Editing an antibody Fv against Cmr5

The target is the CRISPR type III-B/RAMP module-associated protein Cmr5, from the Terrabacteria group: MTDSMWQTAHAIARDLVQRHCDPNELHKAFVYLRTHKNGEQFFRFLNALVQHGRFLVRSRRTLEYYKAMLEVCQQHLRAYRSDAEAMQQVLGWAIRLMRFYMTQQMRTERRPDRPRRRRRR

The starting antibody Fv is: VH: EVQLVESGGGLVQPGGSLRLSCAASGFILSKYYIHWVRQAPGKGLEWIGEILTGASKANVHEKFKDRFTISVDKAKNSAYLQMNSLRAEDTAVYYCTRTDSKSIFESGFDVWGQGTLVTVSS VL: DIQLTQSPSSLSASVGDRVTITCRASESLRVAVGNSLQWYQQKPGKAPKLLIYAANKLQSGVPSRFSGSGSGTDFTLTISSLQPEDFATYYCQQDWLPLTFGQGTKLEIK

The site is mostly helical, taking in target residues from Glu40 to Gln51 and from Lys67 to Arg81, along with Ser4, Thr8 and the loop residues Ser82 and Asp83. Binder residues are marked VH or VL, and unmarked residues are the target's. Numbering is sequential along each chain. All structures and outcomes here are computed predictions, plausible but untested by experiment.

Problem 1. Would you keep the VH Y33I variant or drop it?

Solution. Drop it; predicted binding suffers badly. VH Tyr33, in CDR-H1, lies against Arg78 and Ala79 and hydrogen bonds to the Ala79 backbone. Isoleucine has neither the ring nor the hydroxyl, which may be why the model finds no reliable way to dock the variant.

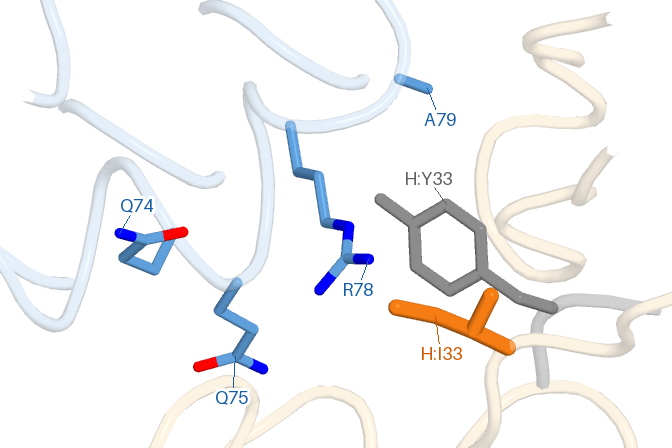
VH Y33I near Arg78 and Ala79, with the old side chain gray, the new one orange and target residues blue. These views use one predicted model apiece and draw its polar contacts as dashes; some don't hold up in repeat predictions, and the text doesn't count them.

Problem 2. Suppose someone swapped in VH K102T, VH I104L and VL W96F. Would that be an upgrade for binding?

Solution. No, a large predicted downgrade. In CDR-H3, VH Lys102 rests on Gln75 and VH Ile104 on Arg78, while VL Trp96 in CDR-L3 covers Glu40, Phe43, Arg44 and Asn47. The replacements shrink or reshape these side chains and leave no dependable pose, but no single edit can be blamed.

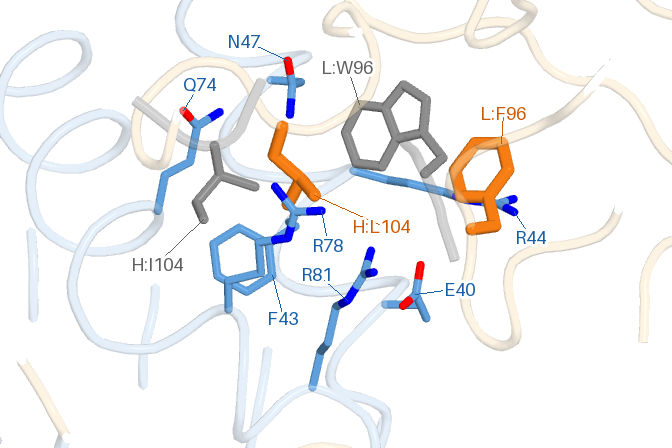
VL W96F and VH I104L with Phe43, Arg44, Asn47 and Arg78.

Problem 3. Say whether VL A32I hurts or helps binding to the target.

Solution. It hurts, in the prediction. VL Ala32, in CDR-L1, uses its backbone to hydrogen bond with Asn47 and Gln51. Isoleucine reaches Val50 and Leu70 but loses those bonds, perhaps because branching so near the backbone disturbs the loop.

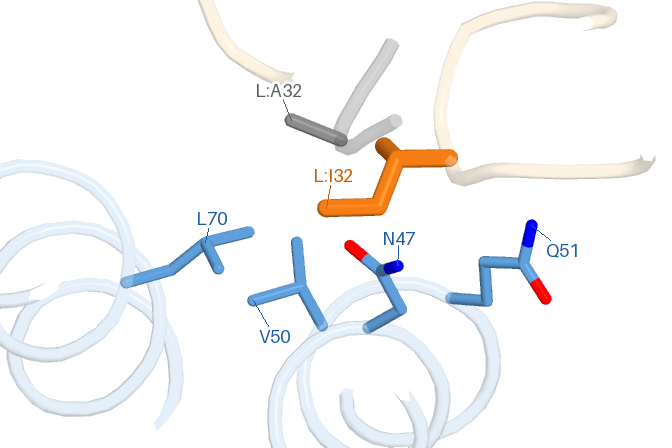
VL A32I with Asn47, Val50, Gln51 and Leu70.

Problem 4. How does VL A32L look for binding?

Solution. Very promising: predicted binding improves greatly, making this the best design so far. Leucine keeps the backbone bonds to Asn47 and Gln51 and adds packing against Leu70 and Glu71. Branching farther out than isoleucine probably lets it do both. Elsewhere, the VH Ile104 backbone gains a bond to Gln74, while VH Glu50 and VH Asn59 lose some polar contacts.

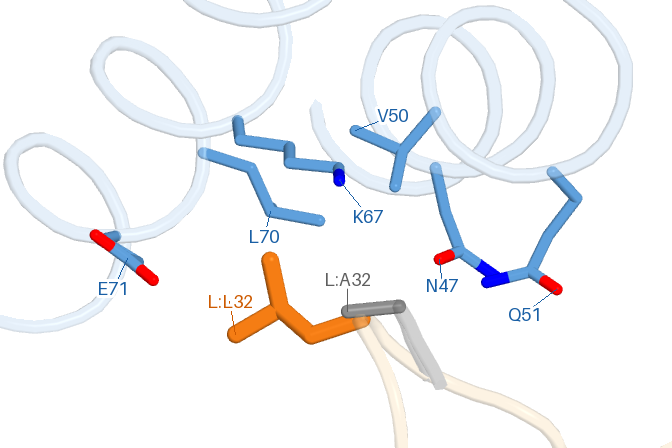
VL A32L with Asn47, Gln51, Leu70 and Glu71.

Problem 5. Would you keep or drop a variant with VH K102N, VL R30Y and VL W96V?

Solution. Drop it; modelled binding falls sharply, and the variant has no convincing placement. Beforehand, VH Lys102 only grazes the target, VL Arg30 hydrogen bonds to Asn47 and Gln51, and VL Trp96 covers Glu40, Phe43 and Arg44. Losing that broad ring is a plausible cause, though this trial cannot isolate it.

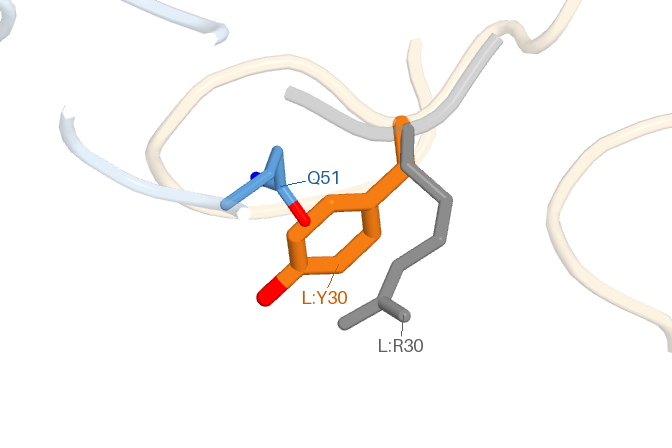
VL R30Y near Gln51, overlaid on the earlier design's pose.

Problem 6. Suppose the edits were VH Y33Q, VH F105M and VL L32A. Would that be an upgrade?

Solution. No, a steep downgrade in computed binding, with no trustworthy pose. The edits remove the VH Tyr33 ring from Arg78 and Ala79, the VH Phe105 ring from Gln74, and the VL Leu32 side chain from Leu70 and Glu71. Any of these losses could contribute.

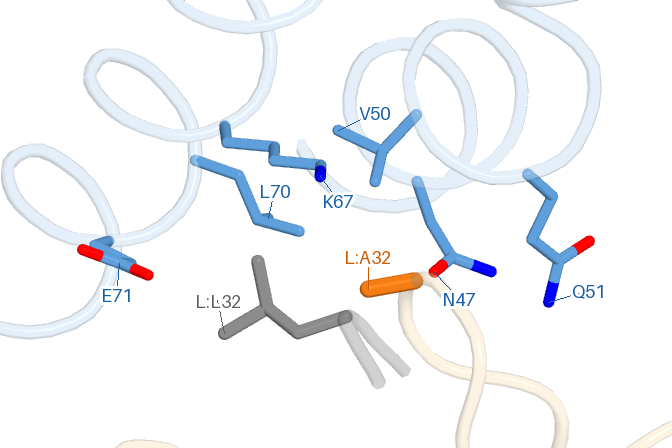
VL L32A with Asn47, Gln51, Leu70 and Glu71.

Problem 7. Does VH S101T hurt or help binding?

Solution. Neither, by prediction, so it is not carried forward. Serine and threonine at this CDR-H3 position both merely brush Gln75, so the extra methyl seems to have little to do.

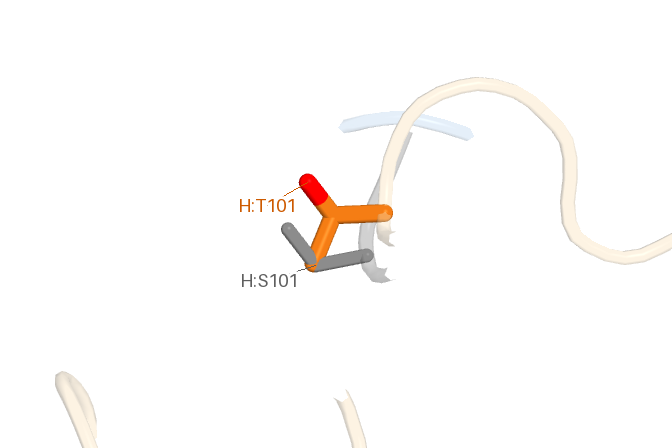
VH S101T, with no target residue close enough to be drawn.

Problem 8. How do VH H35Q, VH S101T and VL L32F look together?

Solution. Poor; predicted binding deteriorates. VH His35, in CDR-H1, hydrogen bonds to Arg78, which glutamine hardly reaches. VL Phe32 keeps its backbone bonds and extends its packing to Val50 and Lys67, while VH Thr101 stays peripheral. The lost Arg78 bond is a suspect, as is a lost bond from VH Ile104 to Gln74, but neither is isolated.

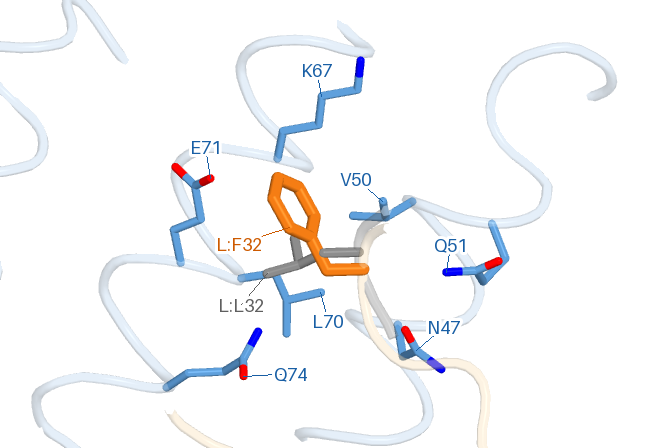
VL L32F with Val50, Lys67, Leu70 and Glu71.

Problem 9. Would you keep or drop VH A55P, VL R30Y and VL P98G as a set?

Solution. Keep them; predicted binding improves, and this becomes the best design so far. VL Tyr30 retains the backbone bond to Asn47 and packs against Gln51, where arginine made a hydrogen bond. VH Pro55 in CDR-H2 skims Ser4 and Tyr80, and VL Gly98 in CDR-L3 comes lightly against Glu40, Arg78 and Arg81. VH Glu50 regains its salt bridge to Arg81. Proline stiffens a loop and glycine loosens one, so backbone changes may matter, but the credit belongs to the set.

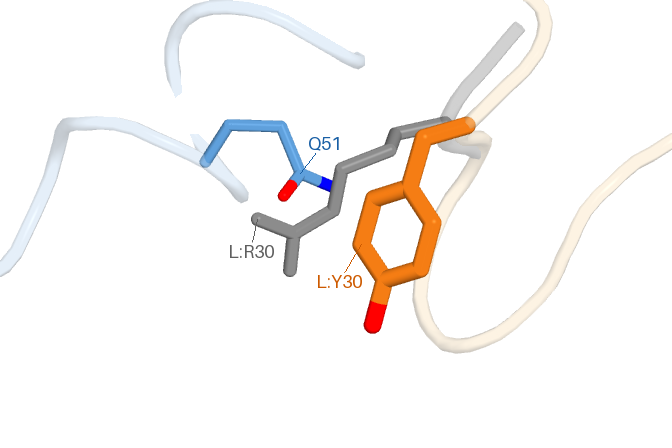
VL R30Y beside Gln51.

Problem 10. Suppose someone introduced VH N59H, VH S101Y and VL G98S. Is that an upgrade?

Solution. No, more of a wash in the model, and the edits are set aside. VH His59 trades asparagine's bond to the Ala79 backbone for a bond to Arg81 and packing on Arg81 and Ser82. VH Tyr101 lies on Gln75 and bonds to His76, while VL Ser98 just grazes Glu40. The added contacts bring no evident gain.

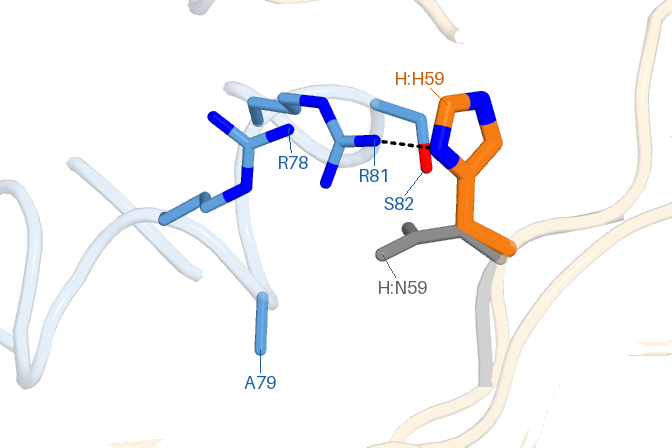
VH N59H with Ala79, Arg81 and Ser82.

Problem 11. Say whether VH S101T hurts or helps on this newer background.

Solution. Neither; computed binding holds steady and serine stays. Both side chains again make only glancing contact with Gln75.

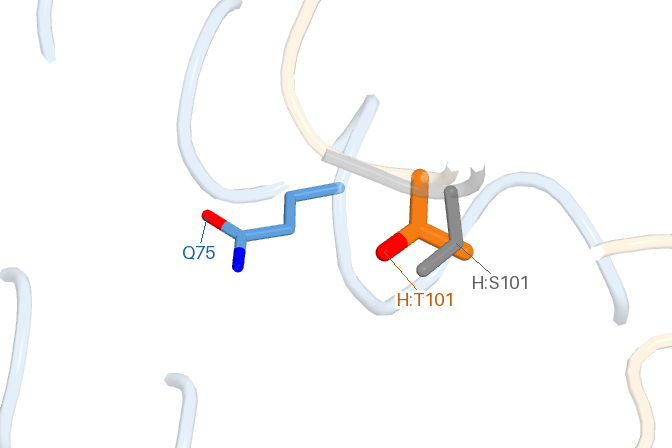
VH S101T near Gln75.

Problem 12. How does VL L32A look on its own?

Solution. Unremarkable, with predicted binding about unchanged, so leucine stays. Alanine gives up packing on Lys67, Leu70 and Glu71 but keeps the backbone bonds to Asn47 and Gln51, and VH Phe105 now meets Glu71. Leucine's earlier advantage apparently depends on the surrounding design; the contacts do not fully explain why.

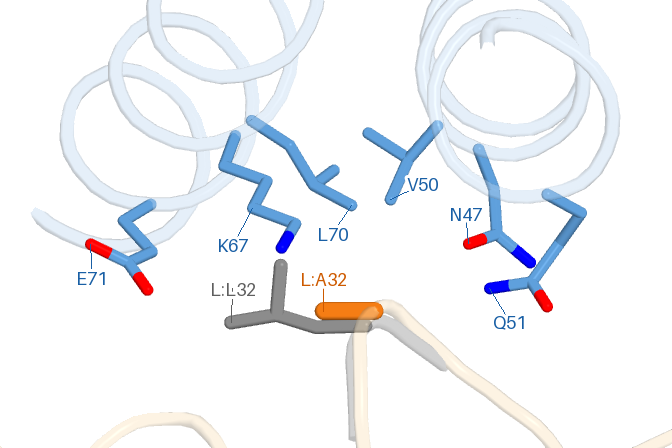
VL L32A with Asn47, Gln51, Lys67, Leu70 and Glu71.

Problem 13. Would you keep the VL L32F variant or drop it?

Solution. Either way; predicted binding hardly shifts, and leucine is retained. Phenylalanine makes the same backbone bonds and the same packing on Lys67, Leu70 and Glu71. The spot seems to have room for a ring without rewarding it.

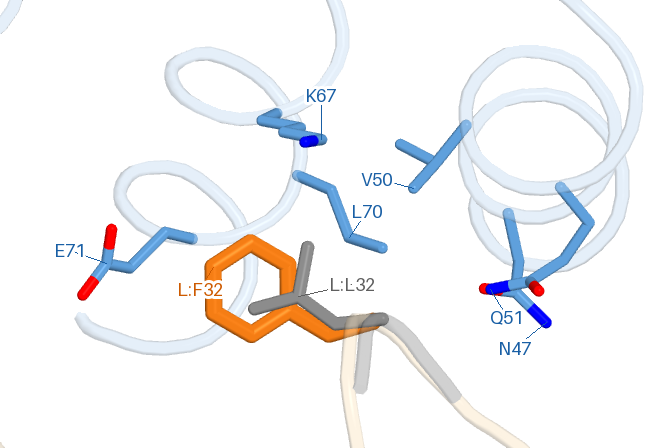
VL L32F with Lys67, Leu70 and Glu71.

Problem 14. Suppose VH E50D, VH N59E and VL L32F went in together. Would binding be upgraded?

Solution. No, it is heavily downgraded in the prediction, and no credible complex emerges. Since VL L32F alone is tolerated, suspicion falls on the CDR-H2 edits. Aspartate may be too short for the salt bridge VH Glu50 makes with Arg81. Glutamate lacks the amide donor with which VH Asn59 can bond to the Ala79 backbone.

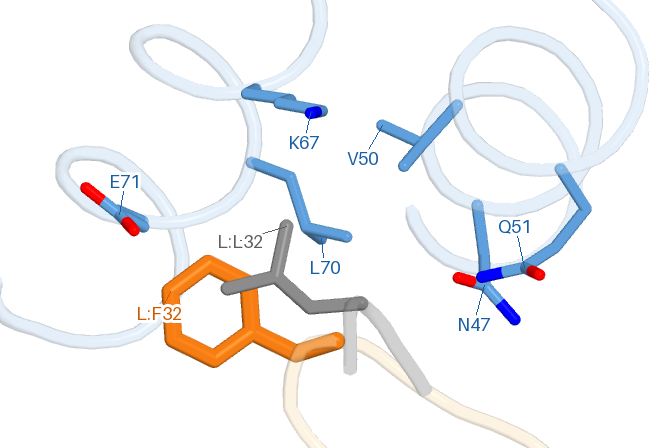
VL L32F near Lys67, Leu70 and Glu71, overlaid on the earlier design's pose.

Problem 15. Does VL L97R hurt or help?

Solution. It hurts modelled binding. VL Leu97, in CDR-L3, packs against Glu40 and Arg44. Arginine loses that packing and puts a positive charge near Arg44, which probably repels it. VL Trp96 also slips off Gln74.

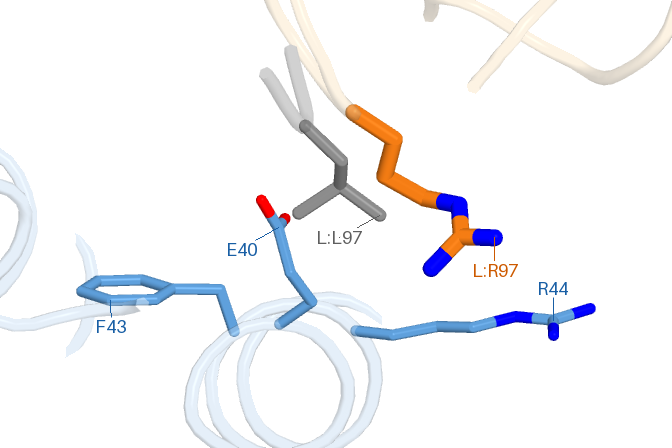
VL L97R with Glu40, Phe43 and Arg44.

Problem 16. How does VL W96V look for binding?

Solution. Very poor; predicted binding deteriorates greatly. VL Trp96 here spans Phe43, Asn47 and Gln74, whereas valine scarcely reaches Asn47. Backbone bonds from VL Leu32 to Asn47 and Gln51, and from VL Asp95 to Arg78, also vanish despite some VH gains. The large ring seems to seat the neighboring loops too.

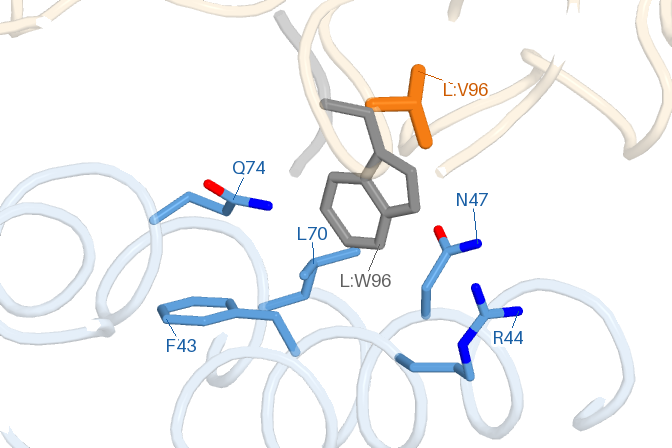
VL W96V with Phe43, Asn47 and Gln74.

Problem 17. Would you keep the VL D95N variant or drop it?

Solution. Keep it; predicted binding improves. VL Asp95, in CDR-L3, has a backbone bond with Arg78, while the neutral asparagine makes only slight contact. VH Tyr33 now hydrogen bonds to Arg78, and VH Ile104 packs on it and bonds to Gln74, although VH Lys57 loses its salt bridge to Asp83. Removing the charge may let Arg78 settle against VH, but the local contacts alone do not explain the gain.

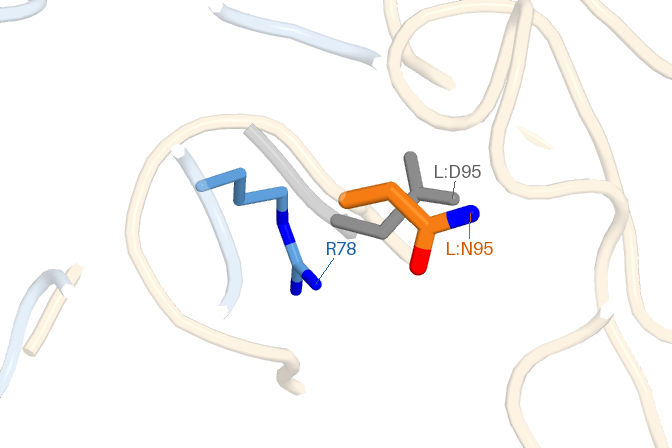
VL D95N beside Arg78.

That variant is the best overall, with predicted binding far better than the start. It carries VH A55P and VL R30Y, A32L, D95N and P98G: VH: EVQLVESGGGLVQPGGSLRLSCAASGFILSKYYIHWVRQAPGKGLEWIGEILTGPSKANVHEKFKDRFTISVDKAKNSAYLQMNSLRAEDTAVYYCTRTDSKSIFESGFDVWGQGTLVTVSS VL: DIQLTQSPSSLSASVGDRVTITCRASESLYVLVGNSLQWYQQKPGKAPKLLIYAANKLQSGVPSRFSGSGSGTDFTLTISSLQPEDFATYYCQQNWLGLTFGQGTKLEIK

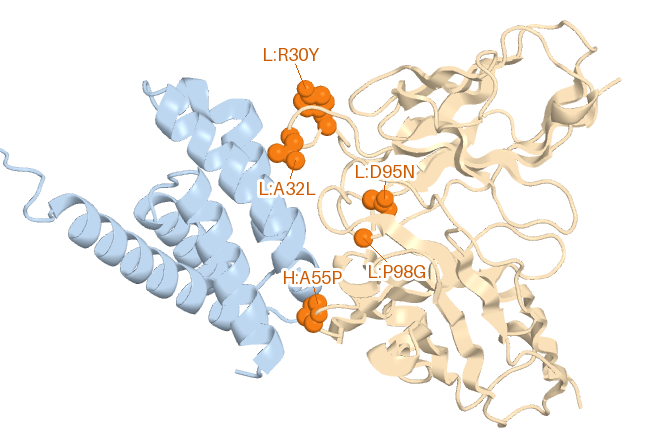
The whole final complex, with the target pale blue, the binder pale orange and side chains that differ from the start as orange spheres.

Around target Arg78, Ala79 and Arg81, the predictions favor tyrosine at VH 33 for packing and hydrogen bonds, and glutamate at VH 50 for salt bridges, with neutral asparagine preferred to aspartate at VL 95. VH Ile104 and VH Phe105 supply nonpolar cover for Gln74 and Arg78, though neither is tested alone.

Around Phe43, Arg44 and Asn47, the predictions favor the broad tryptophan ring at VL 96 and an uncharged leucine at VL 97. VL 32 needs a residue that preserves the backbone bonds to Asn47 and Gln51. Leucine does so while reaching Leu70, and alanine or phenylalanine also serves once the other loops are edited.

The predictions argue against isoleucine at VH 33 or VL 32, a small side chain at VL 96, and positive charge at VL 97 beside Arg44. Added contacts at the periphery, as at VH 101, show no predicted benefit.